# Side-chain swaps in a nanobody against a bacterial N-acetyltransferase

Target, a bacterial N-acetyltransferase: MAENYELIDNKERHQYEFHVEKYTPRIEYIKSINGEIFLTHTEVPAGLGGRGIGSQLVEKTLQDIERQQLRLVPLCPFIAGYIHKHPEWRRIVLRGVHV

Starting nanobody (both chains numbered sequentially): QVQLVESGGGSVQAGGSLRLSCAASGNTSNISVYGWFRQAPGKEREGVAALLRSRGPTYYADSVKGRFTVSLDNAKNTVYLQMNSLKPEDTALYYCAAFVIARNPRTGAYTQSEYWGQGTQVTVSA

Co-folded model of the target and the binder:
């Protein structure tokens, strides 16, 4: 059974994160006044590799971005790679931005 | 606290090239992202290219990928957009934007600000 982690929007640090044991995998962001959100860095600690935690973090982050009706600019290669594999998420990418 | 000045716009025939510059001045040390955006008459503003200041992953709009290159001269705090193989549909007002994350070293709190240039016109004739 796959583990299911709660997405935390850490507004003080401008990042989405999970709390997994002692680790805090995260996606850092910048929100523009025009409703764009730039995803600038993804960190998944090496001790969590191979468990699907990175993919779950991205998916839940994209779901929250969609709920907020923001337009995504994926500046992090991890996020861009996820969207390449899951092209349905191109619907929330800022118009004209290649993924 | 950050000023952005674009230059390098102009008129060119299809197939030509232009290089846009965006000089940043003021409190530039906390700039995290530079972006190029454009807006054609009657259309919504769209993203063209962006890069992280500190390490430089770059992203390009599908319509410009392979033709446009964004780069940064950190010493001059100037970001460039090299535009090759220009097409009439590239005609637009081009904006530079800078996005700033600042951390208060006393409290650890983060703030975010954004700054926009006034734009530089690019016109590509058939």
């Amino acid at each position: 059974m796959a583990e299911n982690y709660e997405l935390i929007d850490n507004k003080e640090r401008h990042q989405y994160e999970f709390h997994v044991e002692k680790y805090t995998p995260r996606i850092e962001y910048i929100k523009s006044i025009n409703g764009e959100i730039f995803l600038t860095h993804t960190e998944v600690p090496a001790g969590l590799g191979g468990r699907g935690i990175g993919s779950q973090l991205v998916e839940k982050t994209l779901q929250d971005i969609e709920r907020q009706q923001l337009r995504l600019v994926p500046l992090c290669p991890f996020i861009a790679g996820y969207i390449h594999k899951h092209p349905e998420w191109r619907r929330i990418v800022l118009r004209g931005v290649h993924v | 606290q950050v000023q952005l000045v674009e230059s390098g716009g102009g008129s060119v025939q299809a197939g030509g090239s232009l290089r846009l510059s965006c000089a940043a001045s003021g409190n530039t040390s906390n700039i995290s992202v530079y972006g190029w955006f454009r807006q054609a008459p009657g259309k919504e503003r769209e993203g063209v290219a962006a890069l992280l200041r500190s390490r430089g992953p770059t992203y390009y709009a599908d319509s410009v990928k392979g033709r446009f290159t964004v780069s940064l001269d950190n010493a001059k705090n100037t970001v460039y957009l090299q535009m090759n193989s220009l097409k009439p549909e590239d005609t637009a007002l081009y904006y530079c934007a800078a996005f700033v994350i600042a951390r208060n070293p006393r409290t650890g709190a983060y703030t975010q600000s954004e700054y926009w240039g006034q734009g530089t016109q690019v016109t590509v004739s058939a």

All structures and binding effects described here were computed rather than measured.

## Y110R

Y110R was predicted to make no real difference to binding. In the binder's CDR3, Tyr110 had packed against and hydrogen-bonded to target Arg13. Arginine kept the packing, formed hydrogen bonds along the target backbone from Glu12 to His14, and made a salt bridge with Glu28. The richer contacts did not explain the level result, and the starting design remained the current lead.

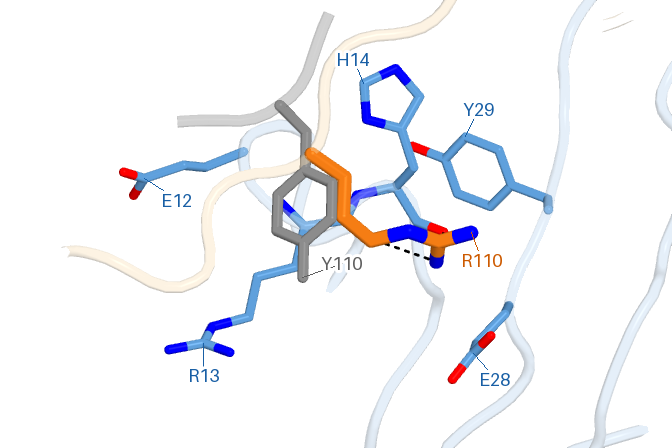
Y110R with the old side chain in gray, the new one in orange, and target Glu12, Arg13, His14, Glu28 and Tyr29 in blue. Dashes in these pictures mark polar contacts in a single prediction; the text goes by what most predictions agree on, which may be fewer bonds.

## E114Q

Set against the current lead, E114Q came out worse in predicted binding. The binder's Glu114, in CDR3, had rested on target Ser32 and Ile33 and hydrogen-bonded to the Ile33 backbone. With glutamine, the complex could not be modelled reliably. The two side chains are similar in size, which suggested that the charged carboxylate, a stronger hydrogen-bond acceptor, mattered here. The swap was dropped.

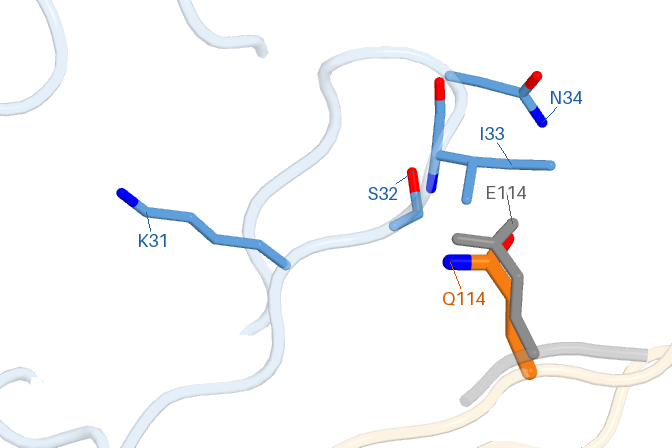
E114Q beside target Lys31, Ser32, Ile33 and Asn34.

## S32G

The S32G variant, modelled with the target, appeared to be a weaker binder. The binder's Ser32, in CDR1, had only grazed target Ile30, yet the glycine variant had no dependable binding geometry. So small a contact hardly explained the loss, although glycine's flexibility may have loosened the loop. Serine stayed.

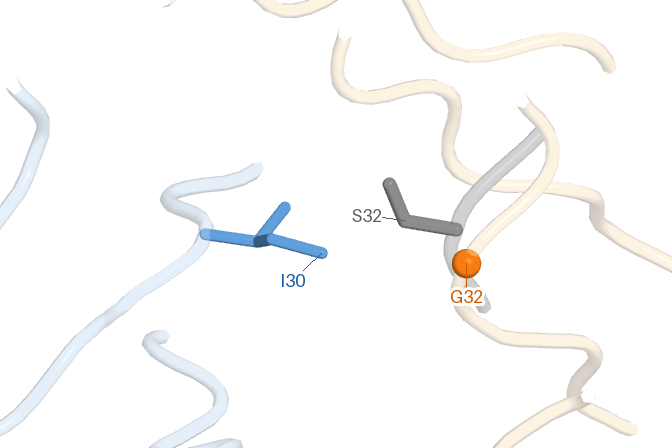
S32G near target Ile30.

## L52Y

When the binder took on L52Y, the predicted result was a large loss of binding. Leu52, in its CDR2, had packed against target Thr40 and Leu75. No trustworthy arrangement emerged with tyrosine, whose long, rigid ring may not have fitted the space between them. The current lead was unchanged.

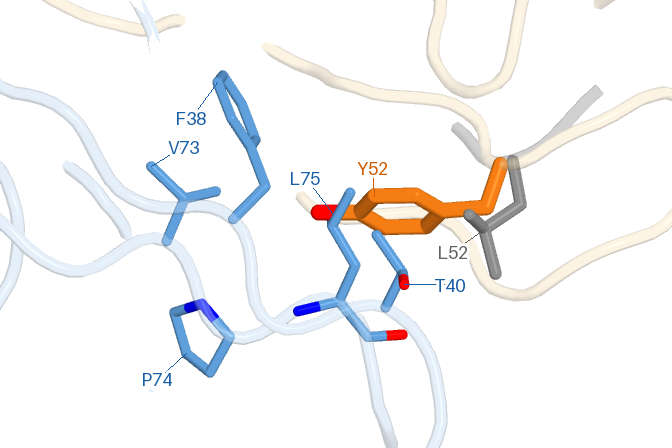
L52Y, with the variant laid onto the earlier design's pose, among target Phe38, Thr40, Val73, Pro74 and Leu75.

## E114H

Carrying E114H, the binder was expected to bind more weakly than the current lead. As with glutamine, its placement on the target became uncertain. Histidine is a mostly neutral ring, probably ill suited to reproducing glutamate's hydrogen bond to the target's Ile33 backbone. Glutamate was retained.

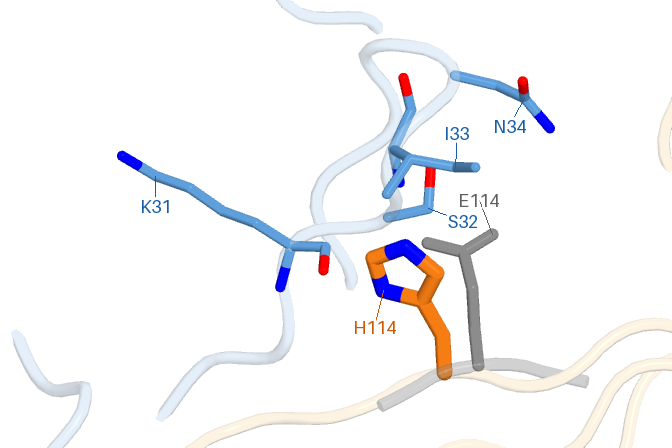
E114H alongside target Lys31, Ser32, Ile33 and Asn34.

## A50I/E114Q

A50I/E114Q amounted to a predicted loss for binding. The binder's Ala50, in CDR2, had made only marginal contact with target Leu75, and the variant's position on the target was unresolved. Since E114Q had already fared poorly alone, little could be learned about isoleucine except that it offered no rescue. Neither swap was kept.

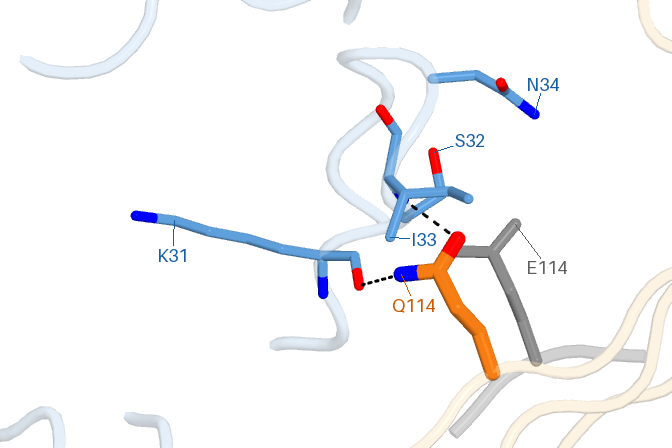
E114Q in the A50I/E114Q variant, with target Lys31, Ser32, Ile33 and Asn34.

## T58A/I101L

Compared with the current lead, T58A/I101L came out better in predicted binding. Binder position 58, in CDR2, made no lasting target contact as either threonine or alanine. In CDR3, Leu101 packed against target His14 and Ile30, as isoleucine had, and the binder's Gln112 now reached His14 too.

Leucine branches farther from the backbone than isoleucine, which may have let CDR3 settle more comfortably on these strand residues. Neither swap was tested alone, however, so the credit belonged to the pair. This variant became the current lead.

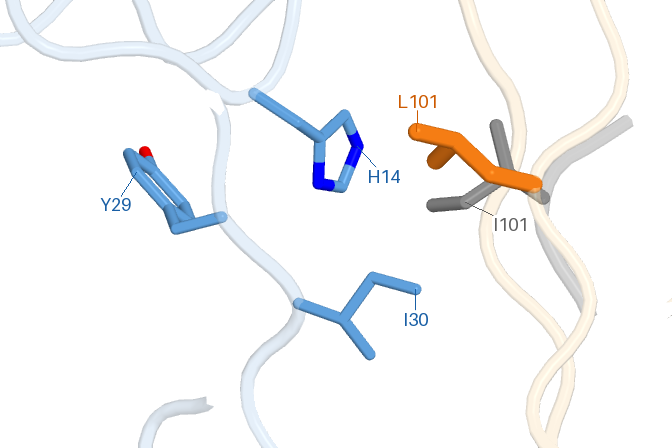
I101L in the T58A/I101L variant, with target His14, Tyr29 and Ile30.

## Y110R on the T58A/I101L background

Modelled in this new setting, the Y110R variant appeared to be a stronger binder. The binder's Tyr110 had packed on target Arg13 and shared a backbone hydrogen bond with Glu12. Arginine preserved both, added hydrogen bonds to Arg13, His14 and Gln15, and formed a salt bridge with Glu28. Nearby, binder Thr107 gained a hydrogen bond to target Arg13, and binder Ala109 settled against target Glu12.

Arginine's length and positive charge plausibly suited this polar patch with its acidic partner. Because the same swap had been neutral earlier, its value seemed to depend on the surrounding sequence. It joined T58A/I101L in the current lead.

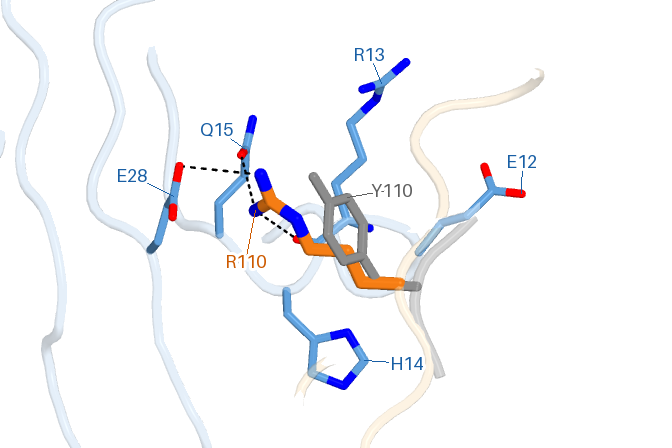
Y110R among target Glu12, Arg13, His14, Gln15 and Glu28.

## A50D/R103L

With A50D/R103L in place, the predicted result was a severe loss of binding. The binder's Ala50 had by now been packing on target Phe38, whereas aspartate lay against Val73. Binder Tyr59 shifted from target Val73 and Val93 toward Pro74 and Leu75, and framework Phe37 lost touch with target Glu36. In CDR3, leucine removed the like-charge pairing of binder Arg103 with target Arg13 but found no stable contact itself.

Placing a carboxylate among nonpolar side chains was a plausible cost, although the two swaps were not separated. Both were discarded.

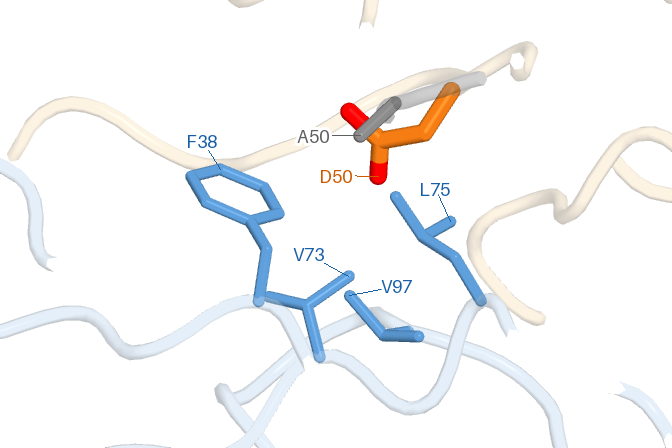
A50D in the A50D/R103L variant, with target Phe38, Val73, Leu75 and Val97.

## R110E

Carrying R110E, the binder was predicted to be weaker than the current lead. Of arginine's contacts, glutamate kept only the backbone hydrogen bond with target Glu12, and the binder's Leu101 also came away from target His14. Reversing the charge removed the salt bridge and probably introduced repulsion from target Glu28. Arginine stayed.

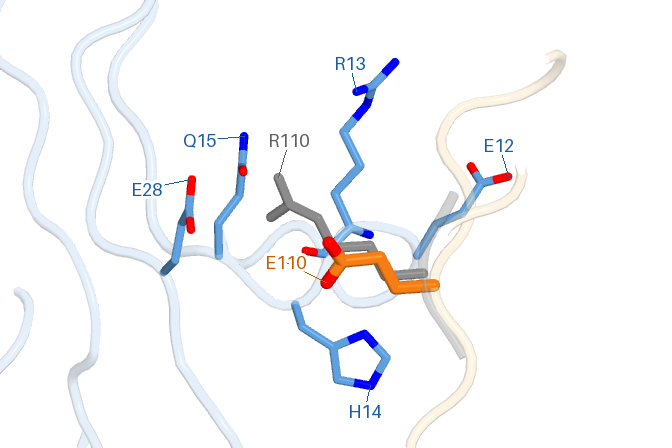
R110E facing target Glu12, Arg13, His14, Gln15 and Glu28.

## V33E

V33E represented a large predicted loss for binding. The binder's Val33, in CDR1, had packed on target Phe38 and Leu75, and glutamate touched the same residues. Binder Ala50 lost its contact with Phe38, while Gln112 gained one with target Lys31. The likely problem was chemical: a charge against a hydrophobic surface gives up water without finding a polar partner. The swap was rejected.

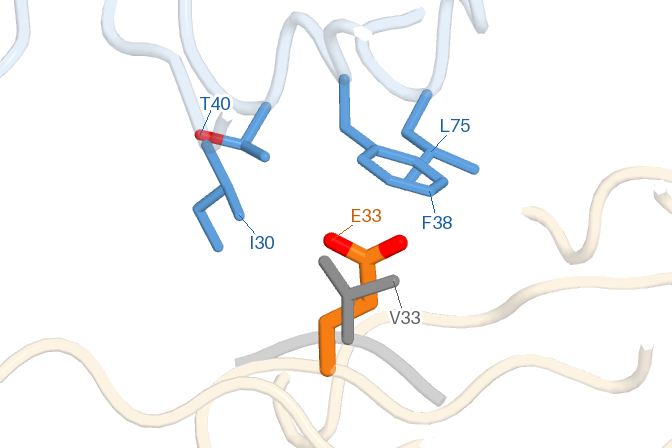
V33E near target Ile30, Phe38, Thr40 and Leu75.

## L52A/L101F

Measured against the current lead in the models, L52A/L101F was far worse in predicted binding. Alanine at binder position 52 gave up leucine's packing on target Thr40 and Leu75, and binder Tyr59 traded target Leu94 for Leu75. Phenylalanine at 101 still met target His14 and Ile30. The vacated space in CDR2 was the more visible defect, but a cost from the bulkier ring could not be excluded. Both leucines were retained.

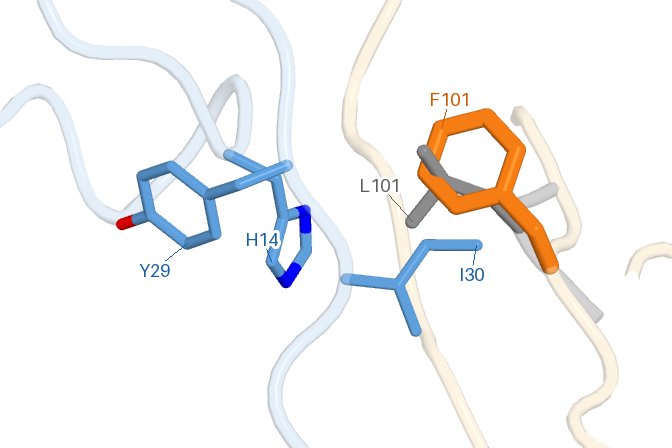
L101F in the L52A/L101F variant, with target His14, Tyr29 and Ile30.

## L52I

In the modelled complex, the L52I variant appeared to be a much weaker binder. Isoleucine held on to target Leu75 but no longer reached Thr40, and the binder's Tyr59 again lost target Leu94. Leucine and isoleucine are isomers, so shape was the likely cause. Together with the tyrosine and alanine variants, this suggested a site closely matched to leucine, which was kept.

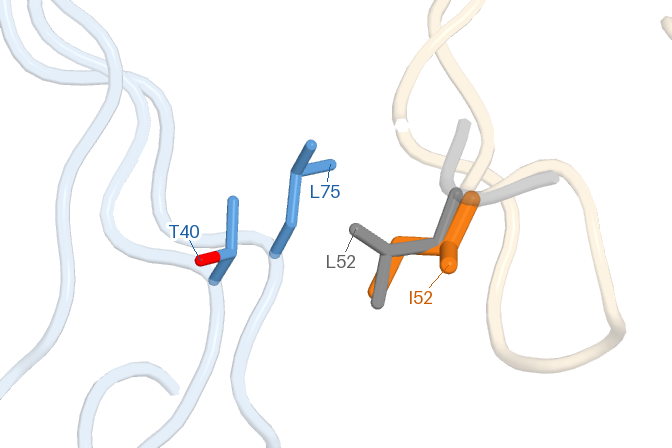
L52I beside target Thr40 and Leu75.

## Q112W

When the binder took on Q112W, predicted binding fell sharply. Its CDR3 residue Gln112 had packed on target His14 and Ile30 while hydrogen-bonding to the Lys31 backbone. The tryptophan variant yielded no credible complex. A bulky indole probably could not take the place of a slender amide at the edge of this target strand, and the swap was set aside.

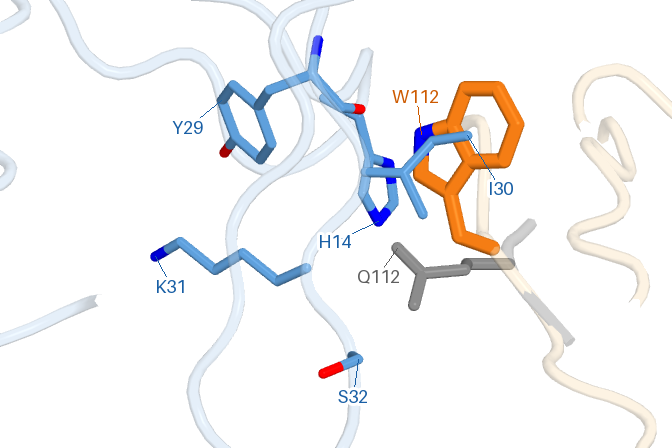
Q112W with target His14, Tyr29, Ile30, Lys31 and Ser32.

## Q112E/E114F

Carrying Q112E/E114F, the binder was expected to be far weaker than the current lead. Both original side chains had hydrogen-bonded to the target backbone, at Lys31 and Ile33, and without them the binder could not be placed with confidence. Glutamate lacks glutamine's hydrogen-bond donor, and phenylalanine has no polar group at all. Either change could have been responsible, and neither was carried forward.

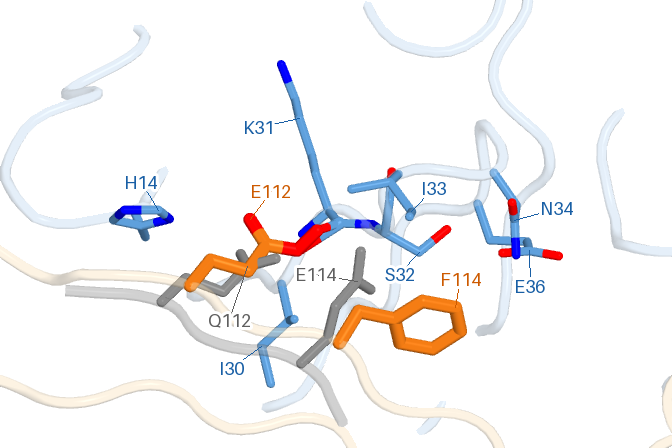
Q112E/E114F along target His14, Ile30, Lys31, Ser32, Ile33, Asn34 and Glu36.

## P57S

P57S counted as a predicted gain for binding. The binder's Pro57, in CDR2, had packed against Pro77 in a target helix. Serine only brushed target Leu75, but binder Arg55 took over the contact with Pro77. Removing proline's backbone constraint may have allowed the loop to seat itself better, even as position 57 touched less. The swap entered the current lead.

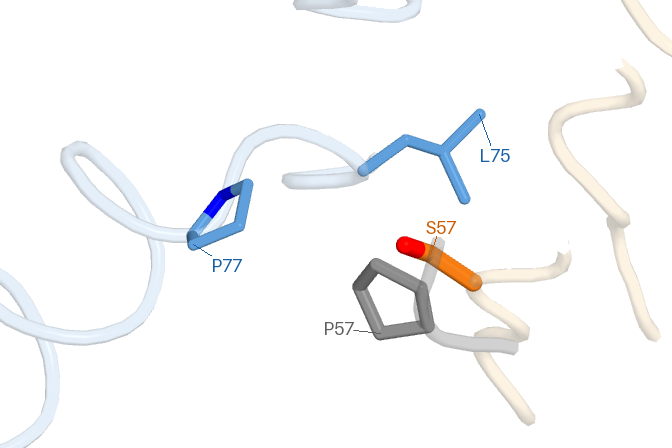
P57S near target Leu75 and Pro77.

## A58M/F99Q

Relative to the current lead, A58M/F99Q came out much worse in predicted binding. Methionine at binder position 58, like alanine, scarcely reached target Leu75. In CDR3, Phe99 had spanned target Ile30, Ser32 and Phe38, whereas glutamine kept only Ile30. Binder Arg45 also lost target Asn34, although Ser57 gained a hydrogen bond to the target's Leu75 backbone. Loss of the aromatic packing seemed the likelier cause, but the swaps were not isolated. Both were dropped.

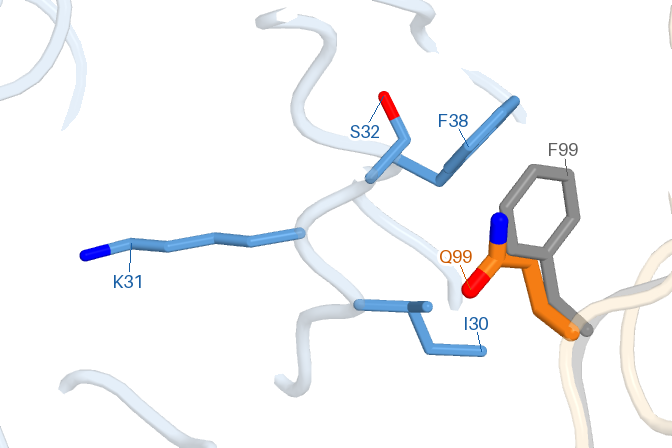
F99Q in the A58M/F99Q variant, with target Ile30, Lys31, Ser32 and Phe38.

## The resulting design: P57S/T58A/I101L/Y110R

The best design carried P57S/T58A/I101L/Y110R. It was predicted to bind far better than the starting nanobody, with a confidently modelled interface.

Final sequence: QVQLVESGGGSVQAGGSLRLSCAASGNTSNISVYGWFRQAPGKEREGVAALLRSRGSAYYADSVKGRFTVSLDNAKNTVYLQMNSLKPEDTALYYCAAFVLARNPRTGARTQSEYWGQGTQVTVSA

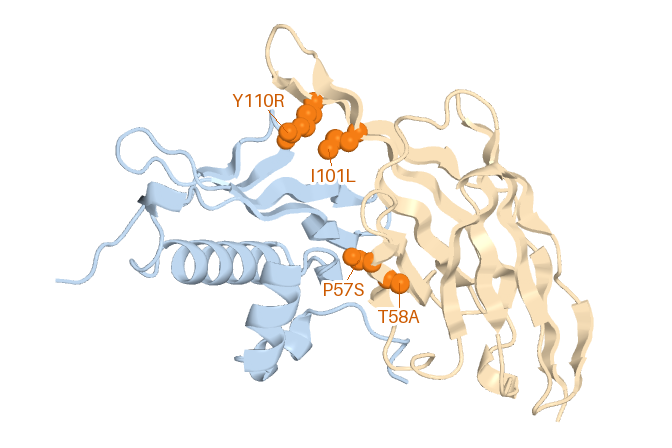
The whole final complex, with the target in pale blue, the binder in pale orange, and side chains that differ from the start as orange spheres.

## What this target wants from a binder

Over the target surface formed by Ile30, Phe38, Thr40 and Leu75, the predictions favored closely fitted nonpolar side chains on the binder: valine at 33, alanine at 50, leucine at 52 and phenylalanine at 99. Leucine at 101, introduced together with alanine at 58, covered target His14 and Ile30.

The polar parts of the site called for specific partners. Binder Gln112 and Glu114 bonded to the target backbone at Lys31 and Ile33, and every variant that replaced either was predicted to bind worse. Arginine at 110 paired with target Glu28 and was favored once T58A/I101L was present. In the binder's loops, serine was preferred to proline at 57 and to glycine at 32.

The predictions argued against acidic residues on the hydrophobic patch or facing target Glu28, against bulky rings at binder positions 52 and 112, and against assuming that a near match, such as isoleucine for Leu52 or glutamine for Glu114, would be tolerated.